User: The target is an AraC effector-binding domain-containing protein from unclassified Spirochaetota.

Target sequence: MEYRLERGRSFVLVGMNFFGNPFQAAGAWDEDNEIGSLWKRLMAYLAEFPGAVEASPPGDPAWFEAHVMHPASAATGNYEVFIGAETRAPLEAPPAFVVKSLPARDYAVVSVEGADMAPGWEERLAADAVGRYGRALDRRWGLQRYDSRFTGLGDPGSTLEIWSPLAPGTEDGTAR

Starting nanobody, numbered sequentially: EVQLVESGGGLVQAGGSLRLSCVASGINFGLHLMAWYRQPPGNERDWVATILLGFTDYADSVKGRFTVSRDNAKNTLYLQMNSLEPEDTATYYCWDNYYRIWGQGTLVTVSS

Co-folded model of the target and the binder:
Amino acid sequence: MEYRLERGRSFVLVGMNFFGNPFQAAGAWDEDNEIGSLWKRLMAYLAEFPGAVEASPPGDPAWFEAHVMHPASAATGNYEVFIGAETRAPLEAPPAFVVKSLPARDYAVVSVEGADMAPGWEERLAADAVGRYGRALDRRWGLQRYDSRFTGLGDPGSTLEIWSPLAPGTEDGTAR
Amino acid sequence: EVQLVESGGGLVQAGGSLRLSCVASGINFGLHLMAWYRQPPGNERDWVATILLGFTDYADSVKGRFTVSRDNAKNTLYLQMNSLEPEDTATYYCWDNYYRIWGQGTLVTVSS
Repeated sequence: MEYRLERGRSFVLVGMNFFGNPFQAAGAWDEDNEIGSLWKRLMAYLAEFPGAVEASPPGDPAWFEAHVMHPASAATGNYEVFIGAETRAPLEAPPAFVVKSLPARDYAVVSVEGADMAPGWEERLAADAVGRYGRALDRRWGLQRYDSRFTGLGDPGSTLEIWSPLAPGTEDGTAR
Repeated sequence: EVQLVESGGGLVQAGGSLRLSCVASGINFGLHLMAWYRQPPGNERDWVATILLGFTDYADSVKGRFTVSRDNAKNTLYLQMNSLEPEDTATYYCWDNYYRIWGQGTLVTVSS
């Protein structure tokens, strides 16, 4: 797996979300689970209102999926899933959408294929990132970045990026 | 300068298969919602399939028989059509939802 460090990156995203356990029935990355249903809801909206949310041409064009832990997430297995794109005009977001602000962090970034996302992949990639950089993660969210390299879960060679935020104040990792 | 060009249509017997291609030029569509539509002779244009990233959706009449996919390195959208029926006879069109543009179409004729 190819790793890189992205320093000081913040995000202002516009998109859709839900709160729940997306793997209760499916157990893995699967376009028929609750996450897949969220993407289909976005697809239906974009078909009706083209351009409402875009993987914007002025910036680095990508779609994002954020997994955001809530205080009870460890006990319940429920968390927030958000999907969307970067925006420079958050006040122009459609009423059906939310704006997600992610504070500046360094990110451990790795490219993965669908086969790398078997159940438990989040914990495995988090452990790899900590081992590689010697820095604690900010466990309150994880981010997936989809650019034009991604074509589907079952498509050989289809890739996405996993962005794991590193905890603030440990930039050089000297404290291991 | 932005164009979509479909190909791969032709005459095929019922039960056969075809693979349609839609090549985009002047754009990078890998992040766009893309779709296939078809227009049977003398009828309105009907939705067939939609793709965004790797997420897909299909009209009931083609589900299980047709598969939409894309190769973003080649800037190409595909429609694999299996178990073709005479009712699938139509001109097939590629659609880019972001730019709201159509291709010129490719004719598929399914004979009994």

Reply: Every structure and outcome here is a computed prediction, with no experimental confirmation.

User: State whether the first trial, G to Q at position 54 and N to D at 97 in the binder, is favourable for binding.

Reply: Unfavourable, as predicted, so the start remains the incumbent. In CDR2, Q54 adds a hydrogen bond to the backbone of target L153. In CDR3, however, D97 loses asparagine's bond to the backbone of target L46, possibly because aspartate's side chain cannot donate one.

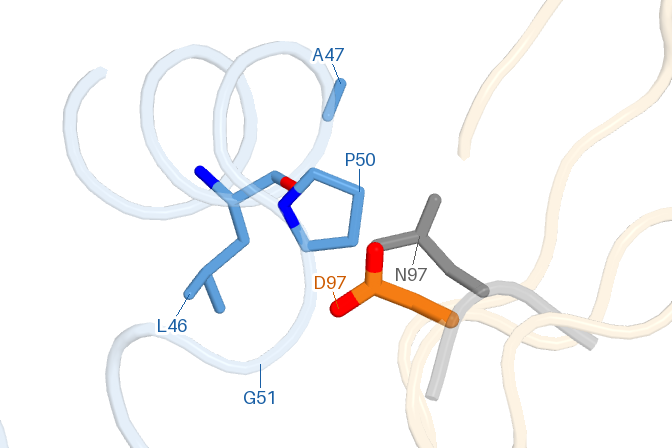
N to D at 97 beside target L46 and P50, with old side chains gray, new ones orange and target residues blue. These views use one predicted model apiece and draw its polar contacts as dashes; only those that persist from model to model count as bonds in the text.

User: What's the verdict on L to H at 52 and R to L at 100?

Reply: Much weaker predicted binding, with no reliable placement of the binder. L52 in CDR2 lies against target W39, M43 and W63, a greasy patch that may not suit polar histidine. R100 in CDR3, which touches target P50, could also matter.

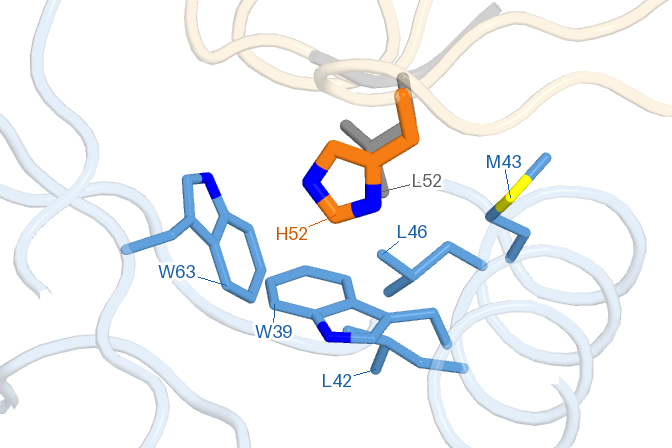
L to H at 52, with target W39, M43 and W63.

User: Do G to R at 30, G to D at 54 and Y to I at 98 improve affinity?

Reply: No, predicted affinity drops sharply. Both glycines, which only graze the target, acquire charges, and CDR3 gives up the ring that meets target E54. Without a dependable modelled complex, the cause stays open.

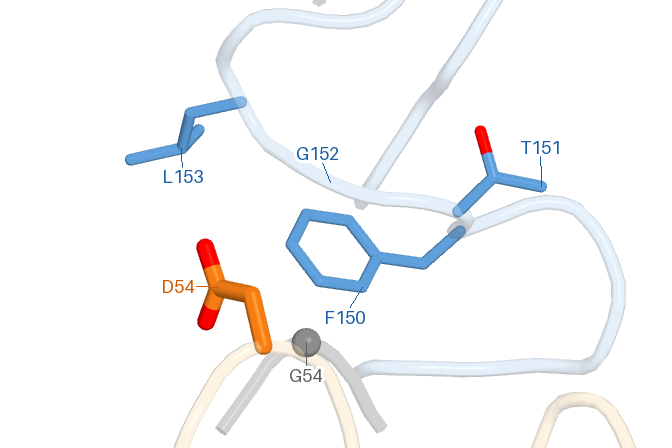
G to D at 54, with target F150 through L153.

User: Are T to S at 50, L to D at 53 and T to S at 56 favourable?

Reply: They look neutral in the prediction, so the incumbent stays. Within CDR2, S50 lets go of target M43, S56 remains peripheral, and D53 keeps target Y146 and F150 but loses W39 and W63. New contacts from binder L33 and L52 may compensate.

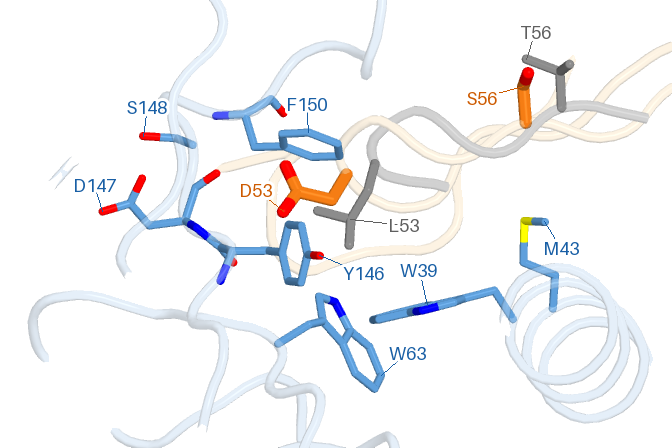
L to D at 53 and T to S at 56, with target W39, M43, Y146 and F150.

User: What's the verdict on L to V at 52 and Y to V at 98?

Reply: Far weaker expected binding, and no trustworthy pose. Valine is hydrophobic but may be too short to span target W39, M43 and W63. Removing the binder's Y98 ring could contribute too.

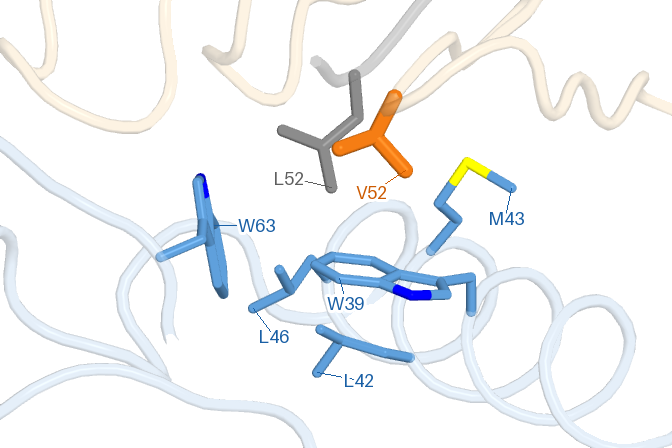
L to V at 52, with target W39, M43 and W63.

User: Does affinity improve with L to Q at 53 and G to Y at 54?

Reply: No, predicted affinity is about steady, and neither edit is kept. Q53 hydrogen-bonds to the backbone of target F150, while Y54 meets target Y146, F150 and G152. The binder shifts, though, losing bonds to target W63 and S148, which may cancel the gains.

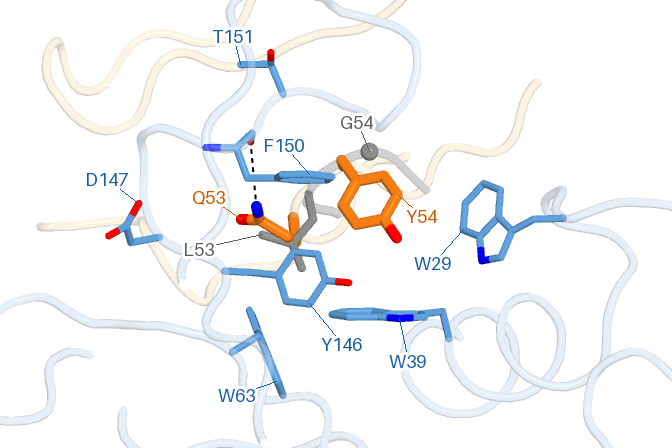
L to Q at 53 and G to Y at 54, with target W39, W63, Y146 and F150.

User: State whether L to Y at 52, G to Y at 54 and F to K at 55 are favourable.

Reply: Strongly unfavourable in the prediction, with no convincing pose. Y54 is tolerated in the previous trial, so suspicion falls on the bulkier Y52 and on the charged K55, which replaces a ring lying against target W39 and M43.

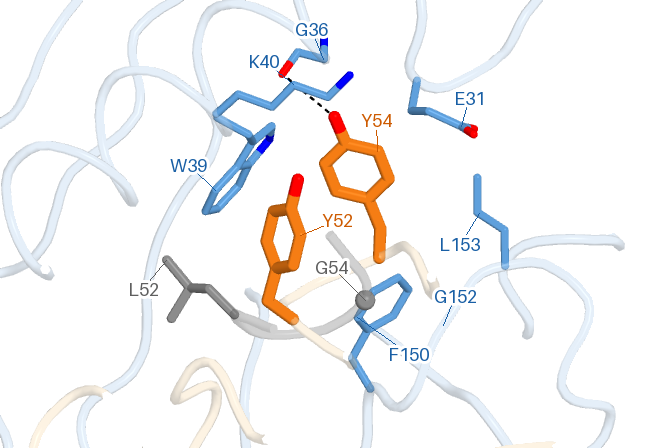
G to Y at 54 and L to Y at 52, with target W39, K40 and F150.

User: What's the verdict on L to F at 53, G to F at 54 and F to L at 55?

Reply: Much weaker computed binding, with the binder's position uncertain. Adjacent new rings may crowd target Y146 and F150, or leucine may cover target W39 less well. Hydrophobicity alone seems insufficient.

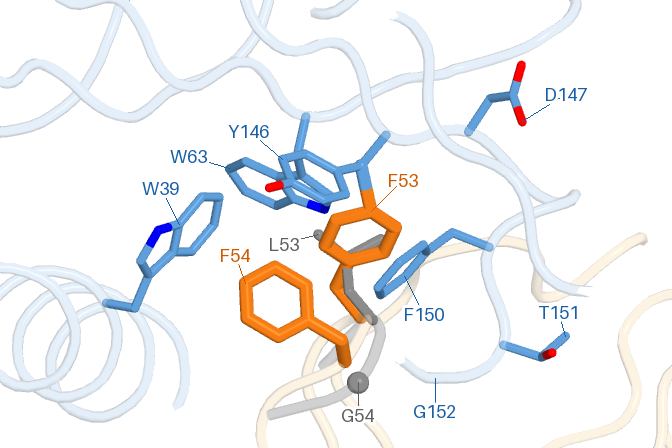
L to F at 53 and G to F at 54, with target W39, Y146 and F150.

User: Do L to F at 31 and N to I at 97 raise affinity?

Reply: No, predicted affinity drops. In CDR1, F31 keeps its backbone bond to target W63 but loses touch with target D147. I97 rests against target L46 without asparagine's hydrogen bond, a loss shared with D97 that may explain the decline.

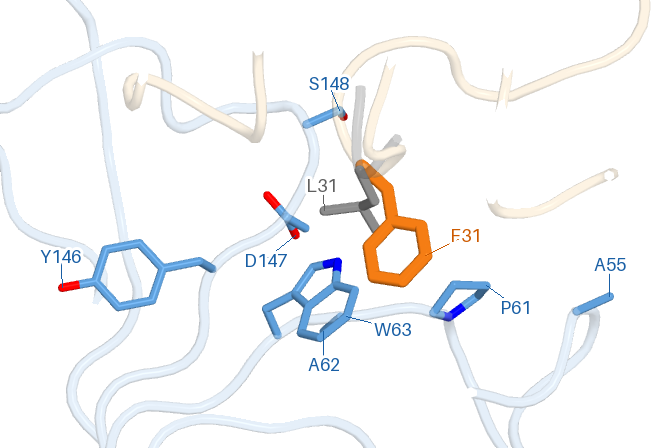
L to F at 31, with target P61, W63 and D147.

User: Are L to H at 31 and G to K at 54 favourable?

Reply: They are predicted to be very unfavourable, and no credible complex emerges. Histidine may fit poorly where leucine nestles against target P61, A62 and W63, or lysine may be unwelcome near target F150.

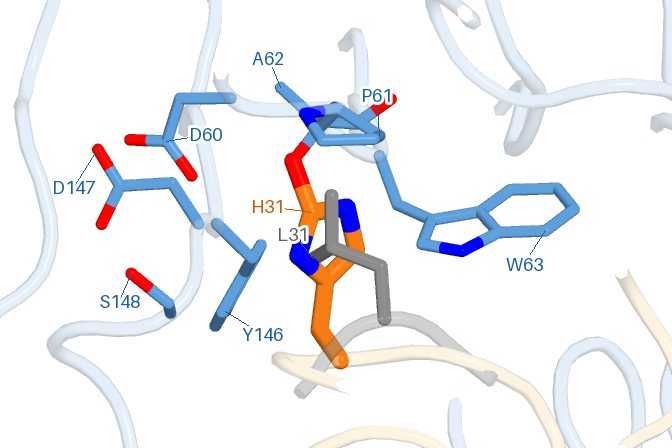
L to H at 31, with target P61, A62 and W63.

User: What's the verdict on L to A at 31 and Y to S at 98?

Reply: Stronger predicted binding, making this the incumbent. A31 retains the backbone bond to target W63, while S98 leaves target E54 and only brushes the nearby loop. Binder H32, Y37 and W47 newly reach target P61, P50 and A47, respectively, so smaller side chains perhaps let the surfaces settle together.

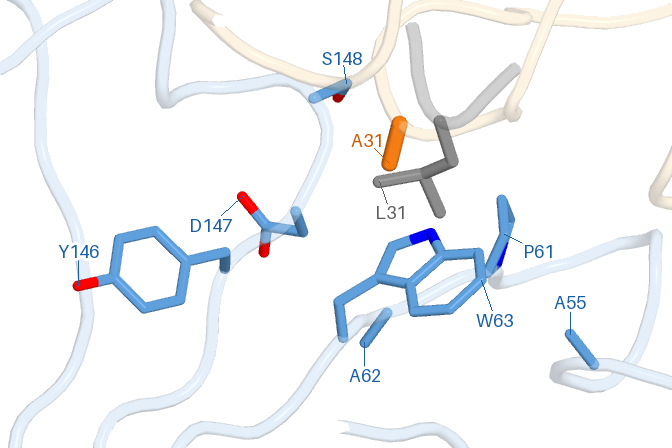
L to A at 31, with target P61, W63 and D147.

User: Does affinity improve with F to Y at 55 and R to K at 100?

Reply: Yes, predicted affinity improves, and both edits join the incumbent. Y55 keeps the ring against target W39 and M43 and also reaches G36. K100 preserves the arginine's current hydrogen bond to target G51 and adds a salt bridge with target E54. Either could supply the gain.

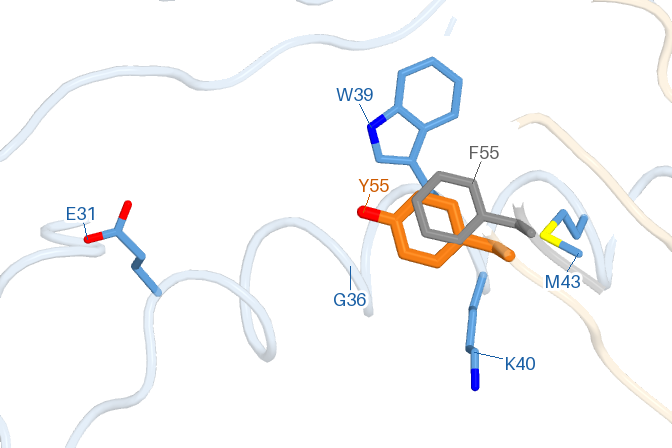
F to Y at 55, with target G36, W39 and M43.

User: State whether H to V at 32 and G to Y at 54 are favourable.

Reply: Heavily unfavourable, by prediction. Y54 gains contact with target F150, G152 and L153, but V32 in CDR1 largely withdraws from target P61. Binder A31 loses its bond to target W63, and binder L33 leaves target M43, suggesting that CDR1 is unseated.

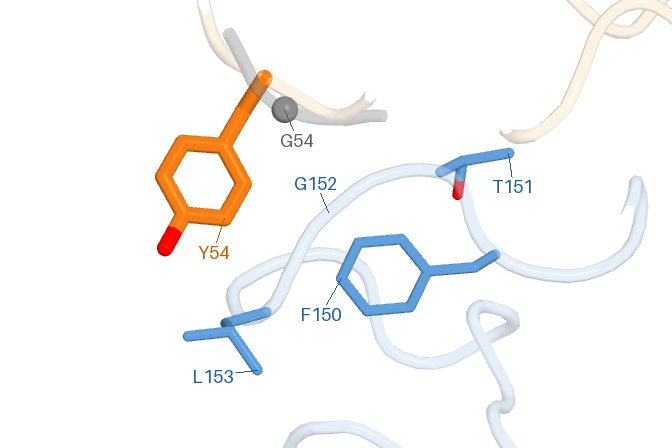
G to Y at 54, with target F150, G152 and L153.

User: What's the verdict on G to T at 30, G to Q at 54 and D to L at 57?

Reply: Stronger expected binding, and all three are carried forward. T30 meets target S148, and Q54 again bonds to the backbone of target L153. Where D57 in CDR2 only skims target M43, leucine lies along helical K40, M43 and A44, plausibly burying more nonpolar surface. Credit cannot be divided, but Q54's presence here points toward D97 as the first trial's problem.

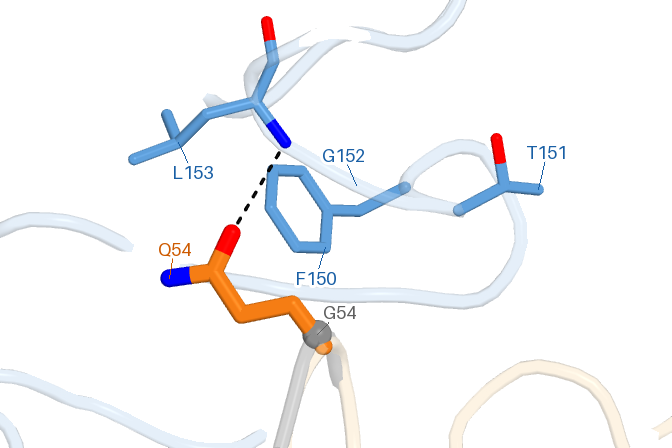
G to Q at 54, with target F150 through L153.

User: Do L to W at 33 and T to A at 56 improve affinity?

Reply: No, predicted affinity falls steeply. Position 56 stays peripheral, but W33 in CDR1 trades target M43 for A47, and binder Y37 and K100 lose hydrogen bonds to target L46 and G51. The large ring probably disturbs the fit against the helix.

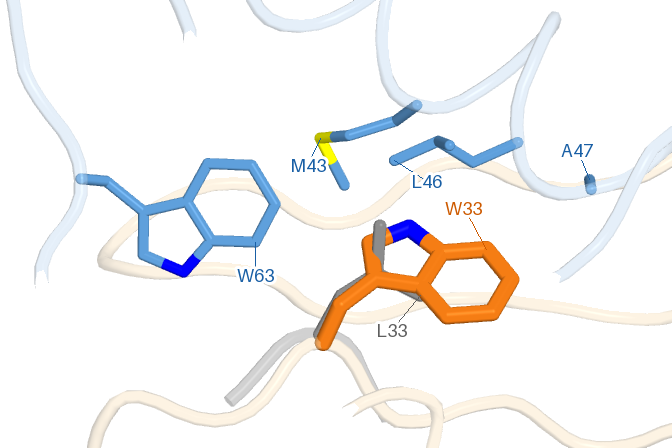
L to W at 33, with target M43, L46 and A47.

User: Are Y to H at 99 and K to R at 100 favourable?

Reply: They look neutral as modelled, so the incumbent stays. H99 in CDR3 touches target P58 as tyrosine does. R100 loses the links to target G51 and E54 and approaches the like-charged target R88. The contacts don't explain why this costs so little.

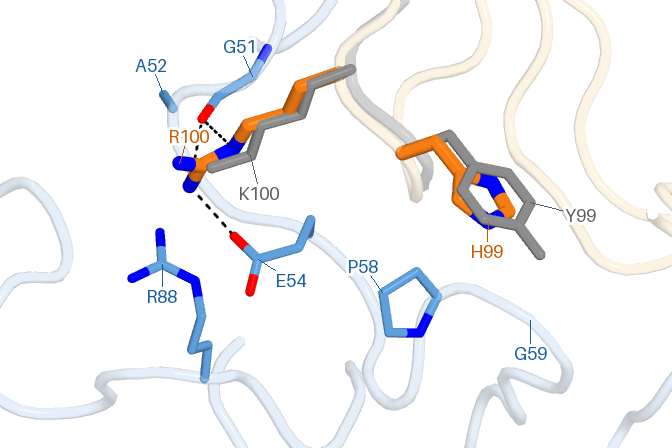
K to R at 100 and Y to H at 99, with target G51, E54, P58 and R88.

User: Which design is best overall, and what does this target want?

Reply: The best is the incumbent carrying T30, A31, Q54, Y55, L57, S98 and K100, with a confident modelled interface and far stronger predicted binding than the start.

Final sequence: EVQLVESGGGLVQAGGSLRLSCVASGINFTAHLMAWYRQPPGNERDWVATILLQYTLYADSVKGRFTVSRDNAKNTLYLQMNSLEPEDTATYYCWDNSYKIWGQGTLVTVSS

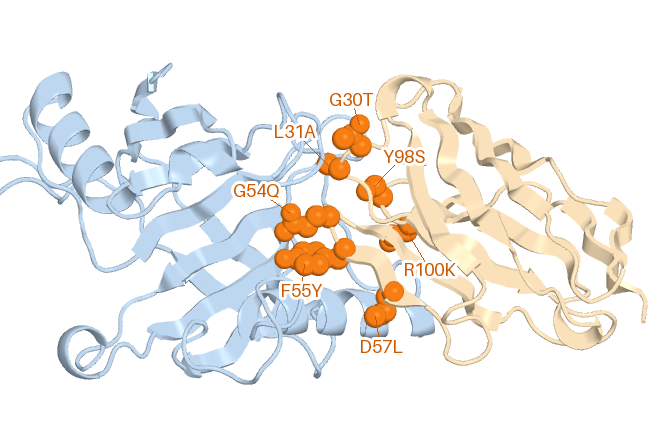
The final complex, with the target pale blue, the binder pale orange and the changed side chains as orange spheres.

The predictions favour snug hydrophobic cover of the target helix around W39, M43 and L46: leucines at binder positions 33, 52 and 57, and an aromatic ring at 55. Position 53, beside target Y146 and F150, appears more tolerant of polar residues.

Around that core, they favour hydrogen bonds to the target's backbone, from binder A31 to W63, H32 to P58, Y37 to L46 and A47, Q54 to L153, and N97 to G51 and V53. Small side chains suit binder positions 31 and 98. Lysine at 100 pairs with target E54, though that bridge seems dispensable.

They argue against replacing binder L52, H32 or N97, or putting larger rings at 31 or 33. Because every trial combines edits, these preferences for individual positions remain inferences.